# Side-chain swaps in a minibinder for a SnoaL-like domain

On a SnoaL-like domain-containing protein from Venturiales, strands, loops and stretches of helix meet in a patch that mixes hydrophobic side chains with polar and charged ones. A 91-residue helical minibinder covers this surface, mainly with its third and fourth helices.

Target: MAASRYASEYPANLPFEERYRKFIEEFYQVSDTPSAHDQYVARFAPNARLVMASKVAVGAEEILALRRALWEKVNTRSHRPLKVFPFGANSDEVMIYGTVEYGFKDGRNGGLEWAAKGKLGVDETGKVVWRDYQVYMDTAAQNK

Starting binder: GLAALVREARRLLEEILVLEERKAERRGADATLRQEISMVRQALRDGMAPESIQSFVLYDIILGSSDGTEDQARLDAAVYQLADVAEAMRS

Predicted starting complex, target first:
Amino acid sequence: MAASRYASEYPANLPFEERYRKFIEEFYQVSDTPSAHDQYVARFAPNARLVMASKVAVGAEEILALRRALWEKVNTRSHRPLKVFPFGANSDEVMIYGTVEYGFKDGRNGGLEWAAKGKLGVDETGKVVWRDYQVYMDTAAQNK
Amino acid sequence: GLAALVREARRLLEEILVLEERKAERRGADATLRQEISMVRQALRDGMAPESIQSFVLYDIILGSSDGTEDQARLDAAVYQLADVAEAMRS
């Protein structure tokens, strides 16, 4: 079996739902897929709060607008969600530490470290979603 | 030479600051725009250090919003020129 580049390290001996592990892995794959705007928005609950550093989006319409804006100057994004830290056994709250590499439309590259906090949930159809997701990033720290 | 690059970086940062302040007057300053203005002012105070410039450029490219105006187009062009100047300062 080929290892996914979106696979993360998790704490040893800490129960965490497999569907949440899979959701997190798939979320970053969708995030890095330029054409997957509807799929990206669908990863959030209808009234979810998405925070990207200084940007706040609440609900599907605002999340879609933010998602499109994040691609305006970017050709490629490549996330590495390195470690996932559930807040206790069988938690629906996580912190995630990772890196991201950007290919910009003007031909430049850039990268940075990021952290995120997330609140998971399961909607009425049994689908895993983010109920709250917030990314912290520092553009002074470059991962080139 | 280097002195010319520093002068050009200053000119671009000053132009960017004017355009960002006009954007703030036009539509109000959200948290992103306030942070950008602060970063530009810091780069000016710190003597146009390439590292300060690069931090601002990355922030604006990833998080900056477009409003489709001519001012925004001028702002975007100035940011790309500033990135070129900063890269030249390092070489």

Every structure and binding change here is a computational prediction, not an observation. Each trial is made from, and compared with, the working design, meaning the best so far. Swapped residues belong to the binder, and the partners named for them belong to the target.

## Trial 1: Q54A

Gln54, in helix 3, has no lasting contact with the target. What happens when it shrinks to alanine?

Prediction: The swap is strongly deleterious, and the model cannot place the binder reliably. The contacts do not explain why.

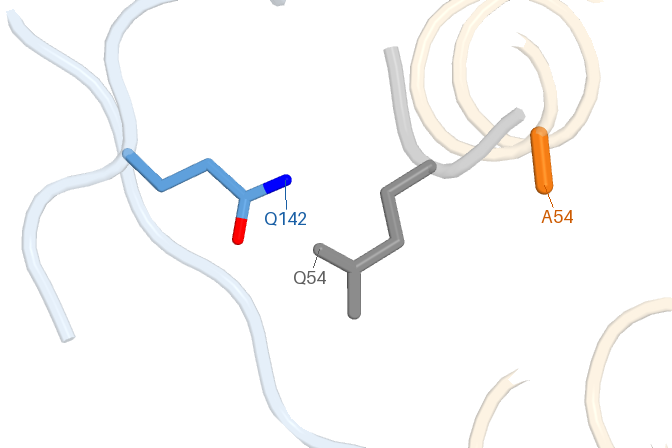
Q54A near target Gln142, laid onto the earlier design's pose, with the old side chain gray, the new one orange and the target blue. These views use one predicted model apiece and draw its polar contacts as dashes; the text goes by what most predictions agree on, which may be fewer bonds.

## Trial 2: S55P and L63V

In helix 3, Ser55 hydrogen-bonds to Thr139 and the backbone of Ala140, while Leu63 rests against Met52 and Ala53 and makes a backbone hydrogen bond to Lys55. How do proline and valine compare?

Prediction: Binding is weaker. Both positions keep their backbone bonds, but Pro55 lacks serine's other hydrogen bonds, and Val63 no longer reaches Met52 or Ala53. Either loss could be responsible.

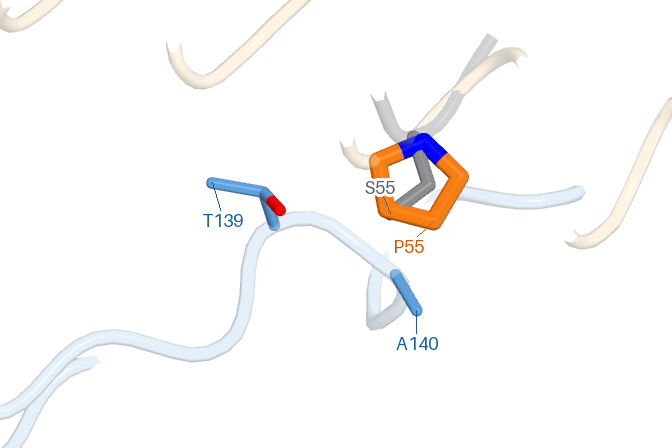
S55P beside target Thr139 and Ala140.

## Trial 3: Y59H

Tyr59, in helix 3, hydrogen-bonds to Ser54 and lies against Thr139. How does histidine fare here?

Prediction: The effect is strongly negative, with no dependable binding pose. The smaller, more polar ring may cover this surface poorly.

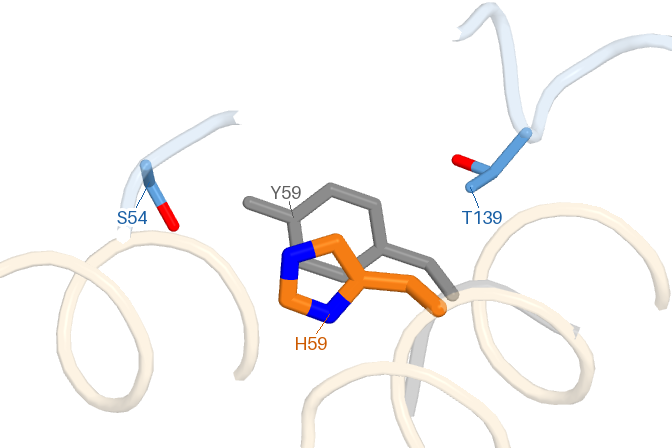
Y59H with target Ser54 and Thr139.

## Trial 4: D84N

Asp84, in helix 4, forms a salt bridge with Arg108. What does asparagine, similar in shape but uncharged, do?

Prediction: Binding is much weaker, and the binder's placement becomes uncertain. The negative charge facing Arg108 probably matters.

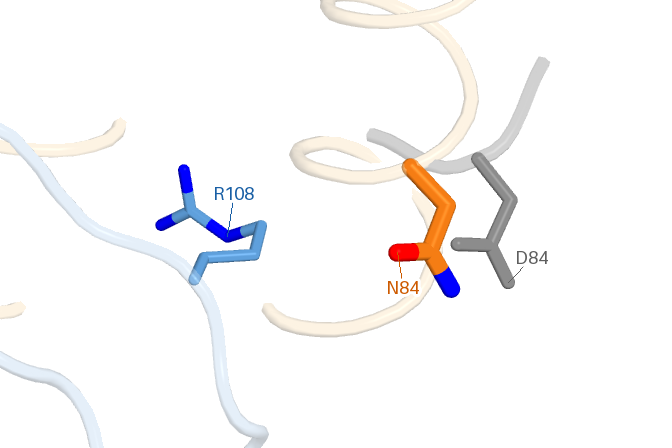
D84N opposite target Arg108.

## Trial 5: S66K

Ser66, in the loop after helix 3, just grazes Glu72. What follows from putting lysine there?

Prediction: The swap is very harmful and leaves the pose in doubt. Lysine could pair with Glu72, but target Lys73 comes next in the chain, so repulsion or crowding may outweigh that attraction.

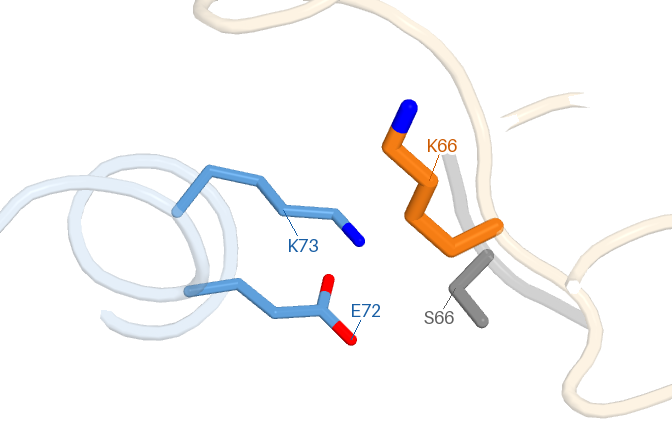
S66K near target Glu72 and Lys73.

## Trial 6: Y59K and D76K

Tyr59 contacts Ser54 and Thr139, and Asp76 in helix 4 forms a salt bridge with Lys73. What if both become lysine?

Prediction: Binding is far weaker, and no reliable complex emerges. Losing the ring and setting a positive charge near Lys73 are both plausible causes.

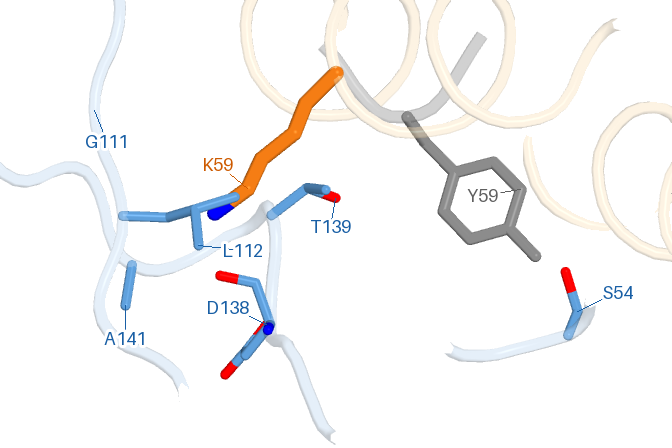
Y59K laid onto the earlier design's pose, near target residues including Ser54, Leu112 and Thr139.

## Trial 7: Y59L and I61E

Along helix 3, Tyr59 meets Ser54 and Thr139, while Ile61 nestles against Lys73 and Phe104. How do leucine and glutamate serve?

Prediction: The pair is highly deleterious, with no trustworthy pose. A charge beside Phe104 may be costly, as may the missing ring at 59, and this trial cannot separate them.

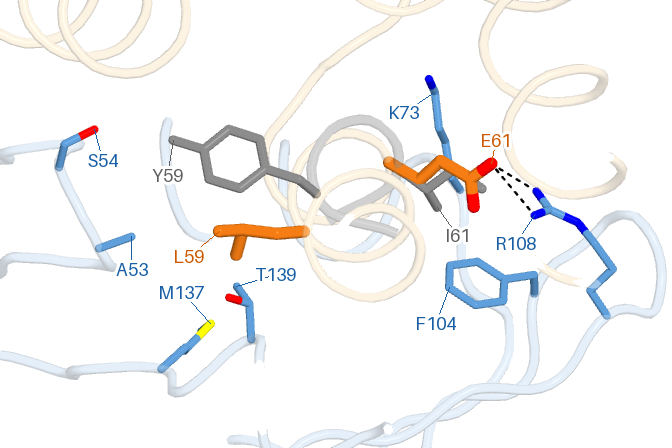
Y59L and I61E among target residues including Ser54, Lys73, Phe104 and Thr139.

## Trial 8: A83I

Ala83, in helix 4, sits against Arg108. What does the larger isoleucine do?

Prediction: The effect is sharply negative, and the model settles on no clear arrangement. There may be too little room for a branched side chain.

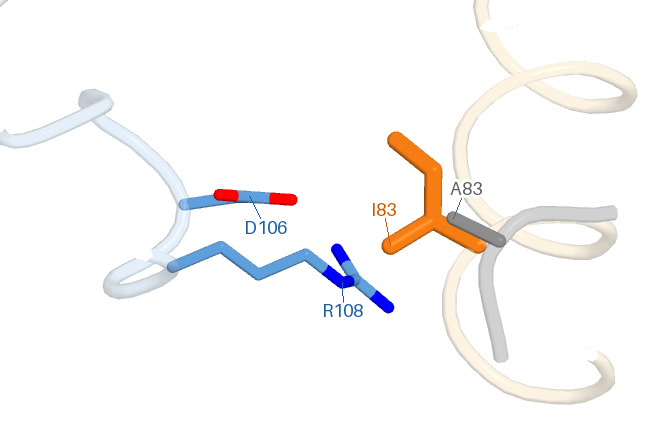
A83I laid onto the earlier design's pose, beside target Asp106 and Arg108.

## Trial 9: Q54H and L63A

Gln54 has no regular partner, whereas Leu63 touches Met52 and Ala53 and bonds through its backbone to Lys55. What comes of histidine and alanine?

Prediction: Binding is much weaker and the pose unresolved. Alanine probably gives up hydrophobic contact, but position 54 has already proved sensitive, so either swap could be to blame.

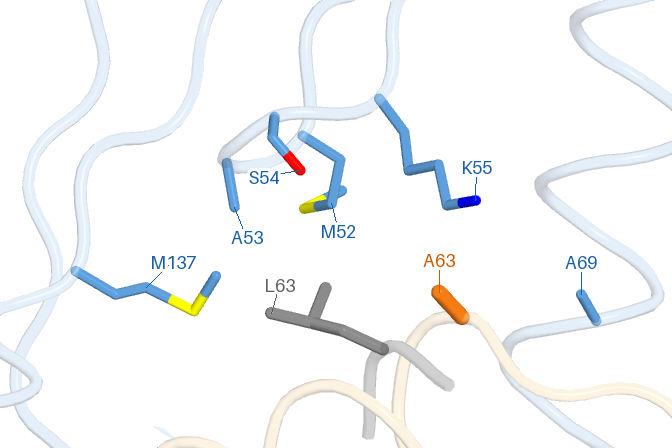
L63A near target residues including Met52, Ala53 and Lys55.

## Trial 10: D60Y

Asp60, in helix 3, forms a salt bridge with Lys73. How does tyrosine compare?

Prediction: The swap is beneficial, and D60Y enters the working design. Tyr60 only brushes Lys73, while binder Glu87 gains a salt bridge with target Arg108. The benefit may therefore be indirect, perhaps from a small adjustment in how the binder sits.

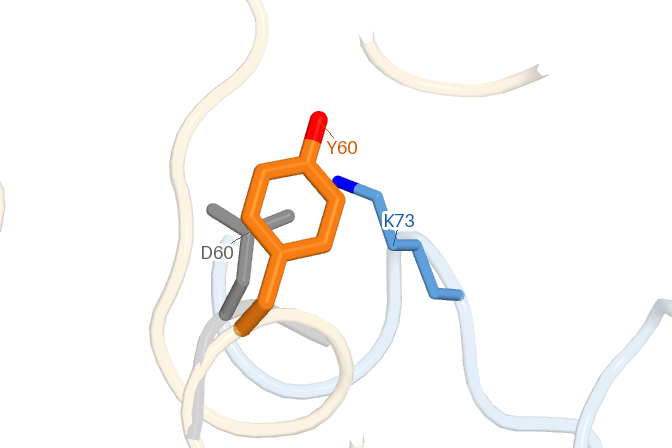
D60Y beside target Lys73.

## Trial 11: L58M and I61Y

In helix 3, Leu58 touches Phe104, Leu112 and Thr139, and Ile61 touches Lys73 and Phe104. What do methionine and tyrosine change?

Prediction: Binding is much stronger, and both swaps are carried forward. Met58 keeps Phe104 and Thr139, trading Leu112 for Gly110 and Gly111. Tyr61 lies against Phe104, Asp106 and Arg108 and hydrogen-bonds to Asp106. Binder Gly64 gains a backbone bond to target Lys73, while binder Tyr80 leaves Asp106.

Flexible methionine may suit the surface left open by the glycines, and tyrosine offers both a ring for Phe104 and a hydroxyl for Asp106. The credit belongs to the pair.

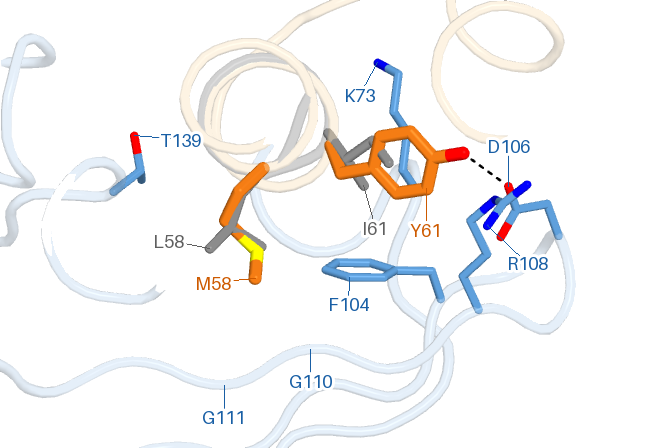
L58M and I61Y with target residues including Phe104, Asp106, Arg108, Gly110 and Gly111.

## Trial 12: M58V and Y61L

Met58 spans Phe104, Gly110, Gly111 and Thr139, and Tyr61 engages Phe104, Asp106 and Arg108. How do valine and leucine do instead?

Prediction: Together they are very harmful. Val58 touches only Gln142. Leu61 contacts Lys73, Phe104 and Arg108 but has no bond to Asp106, which binder Tyr80 touches again. Reach and hydrogen bonding seem to matter beyond hydrophobicity alone.

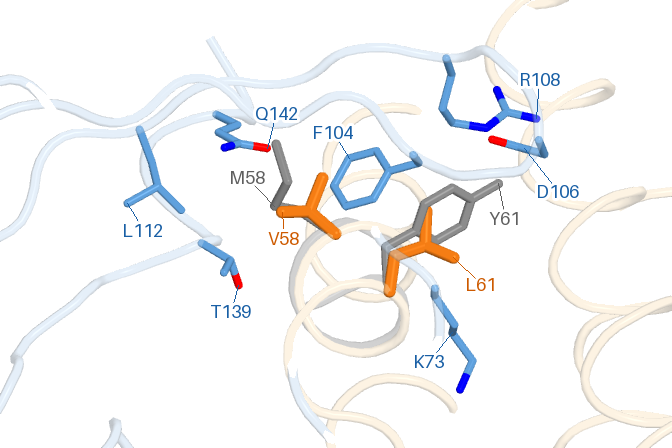
M58V and Y61L with target residues including Lys73, Phe104, Arg108 and Gln142.

## Trial 13: Q35E

Gln35, in helix 2, makes no persistent target contact. What does a negative charge do here?

Prediction: The swap is neutral and is not kept. Glu35 finds no partner either, probably because it lies too far from the target.

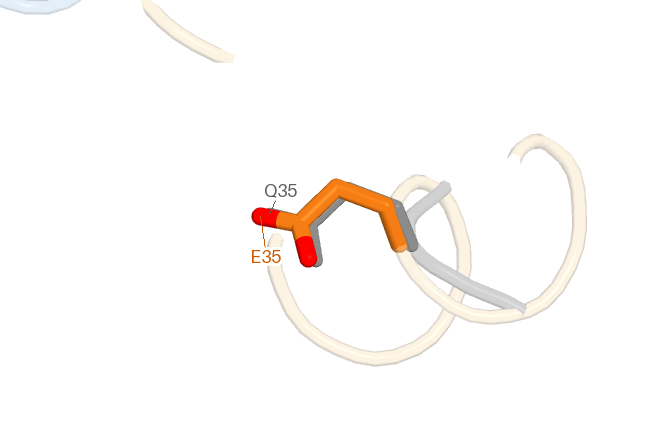
Q35E, with no target residue close enough to draw.

## Trial 14: Y59W

Tyr59 still bonds to Ser54 and leans on Thr139. How does tryptophan fare?

Prediction: The swap is harmless but no improvement, so tyrosine stays. Trp59 rests on Ala53 and Ser54 without the hydrogen bond. Given the results with histidine, lysine and leucine, a large aromatic ring may matter more than that bond.

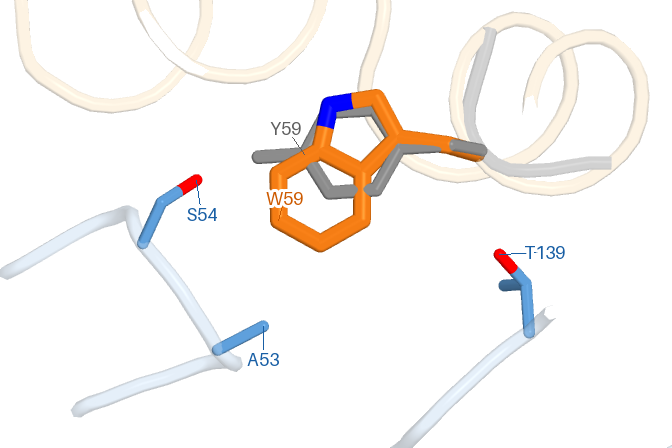
Y59W with target Ala53, Ser54 and Thr139.

## Trial 15: E51Y

Glu51, in helix 3, has no consistent partner. What happens with tyrosine?

Prediction: Binding is about unchanged, and the working design stands. Tyr51 reaches Ala140 and binder Tyr61 gains a hydrogen bond to target Arg108, but binder Ser55 loses its bond to the Ala140 backbone. These changes may cancel.

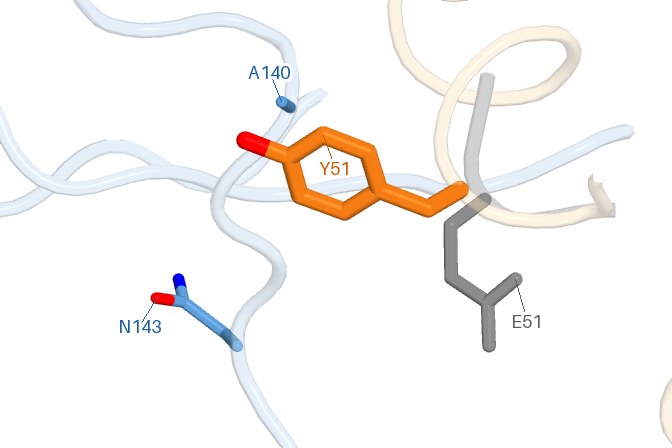
E51Y near target Ala140 and Asn143.

## Trial 16: I62T

Ile62, in helix 3, sits against Tyr102, Phe104 and Met137. What does the smaller, polar threonine do?

Prediction: The effect is strongly negative. Thr62 touches Val74, Tyr102 and Phe104 and hydrogen-bonds to Arg77, but the binder shifts. Its Thr32 and Ser55 lose their bonds to target Ser54 and Thr139, respectively, and its Lys23 approaches the like-charged target Lys73. Isoleucine's hydrophobic bulk probably helps hold the helix in register.

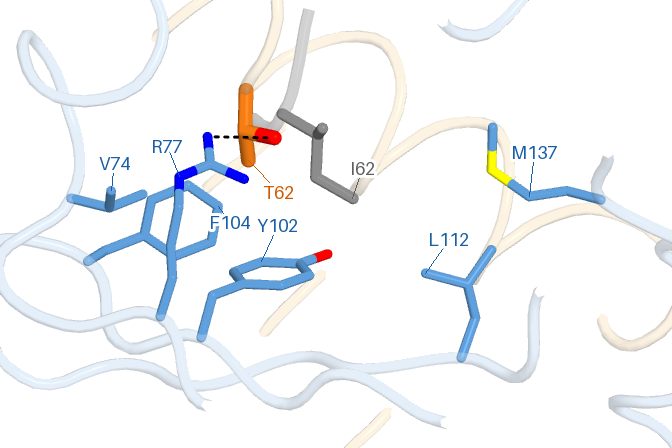
I62T with target residues including Val74, Arg77, Tyr102, Phe104 and Met137.

## The resulting design

The best design comes from trial 11 and carries L58M, D60Y and I61Y. Its predicted binding is far stronger than the starting binder's, and its interface is modelled with confidence.

Final binder: GLAALVREARRLLEEILVLEERKAERRGADATLRQEISMVRQALRDGMAPESIQSFVMYYYILGSSDGTEDQARLDAAVYQLADVAEAMRS

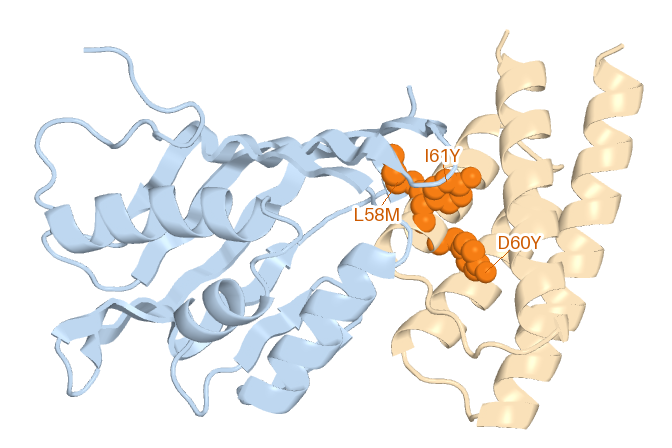
The whole final complex, with the target pale blue, the binder pale orange and the changed side chains as orange spheres.

## What this target wants

The predictions favor a hydrophobic core on binder helix 3 around target Phe104: Ile62, together with the pairing of a long, flexible Met58 and a Tyr61 that bonds to target Asp106. Position 59 suits a large aromatic ring, and position 60 does better with tyrosine than aspartate.

Around that core, they favor keeping binder Ser55 for hydrogen bonds to target Thr139 and Ala140, and leucine at 63, though neither was tested alone. Binder Thr32 adds a bond to target Ser54. Facing target Arg108, helix 4 is best served by a small Ala83 and an acidic Asp84, supported by Glu87.

The swaps to avoid are those that shorten the core side chains or make position 62 polar, add bulk at 83, neutralize 84 or bring lysine near target Lys73. Binder Gln54 is also best left alone, even though it has no lasting contact with the target.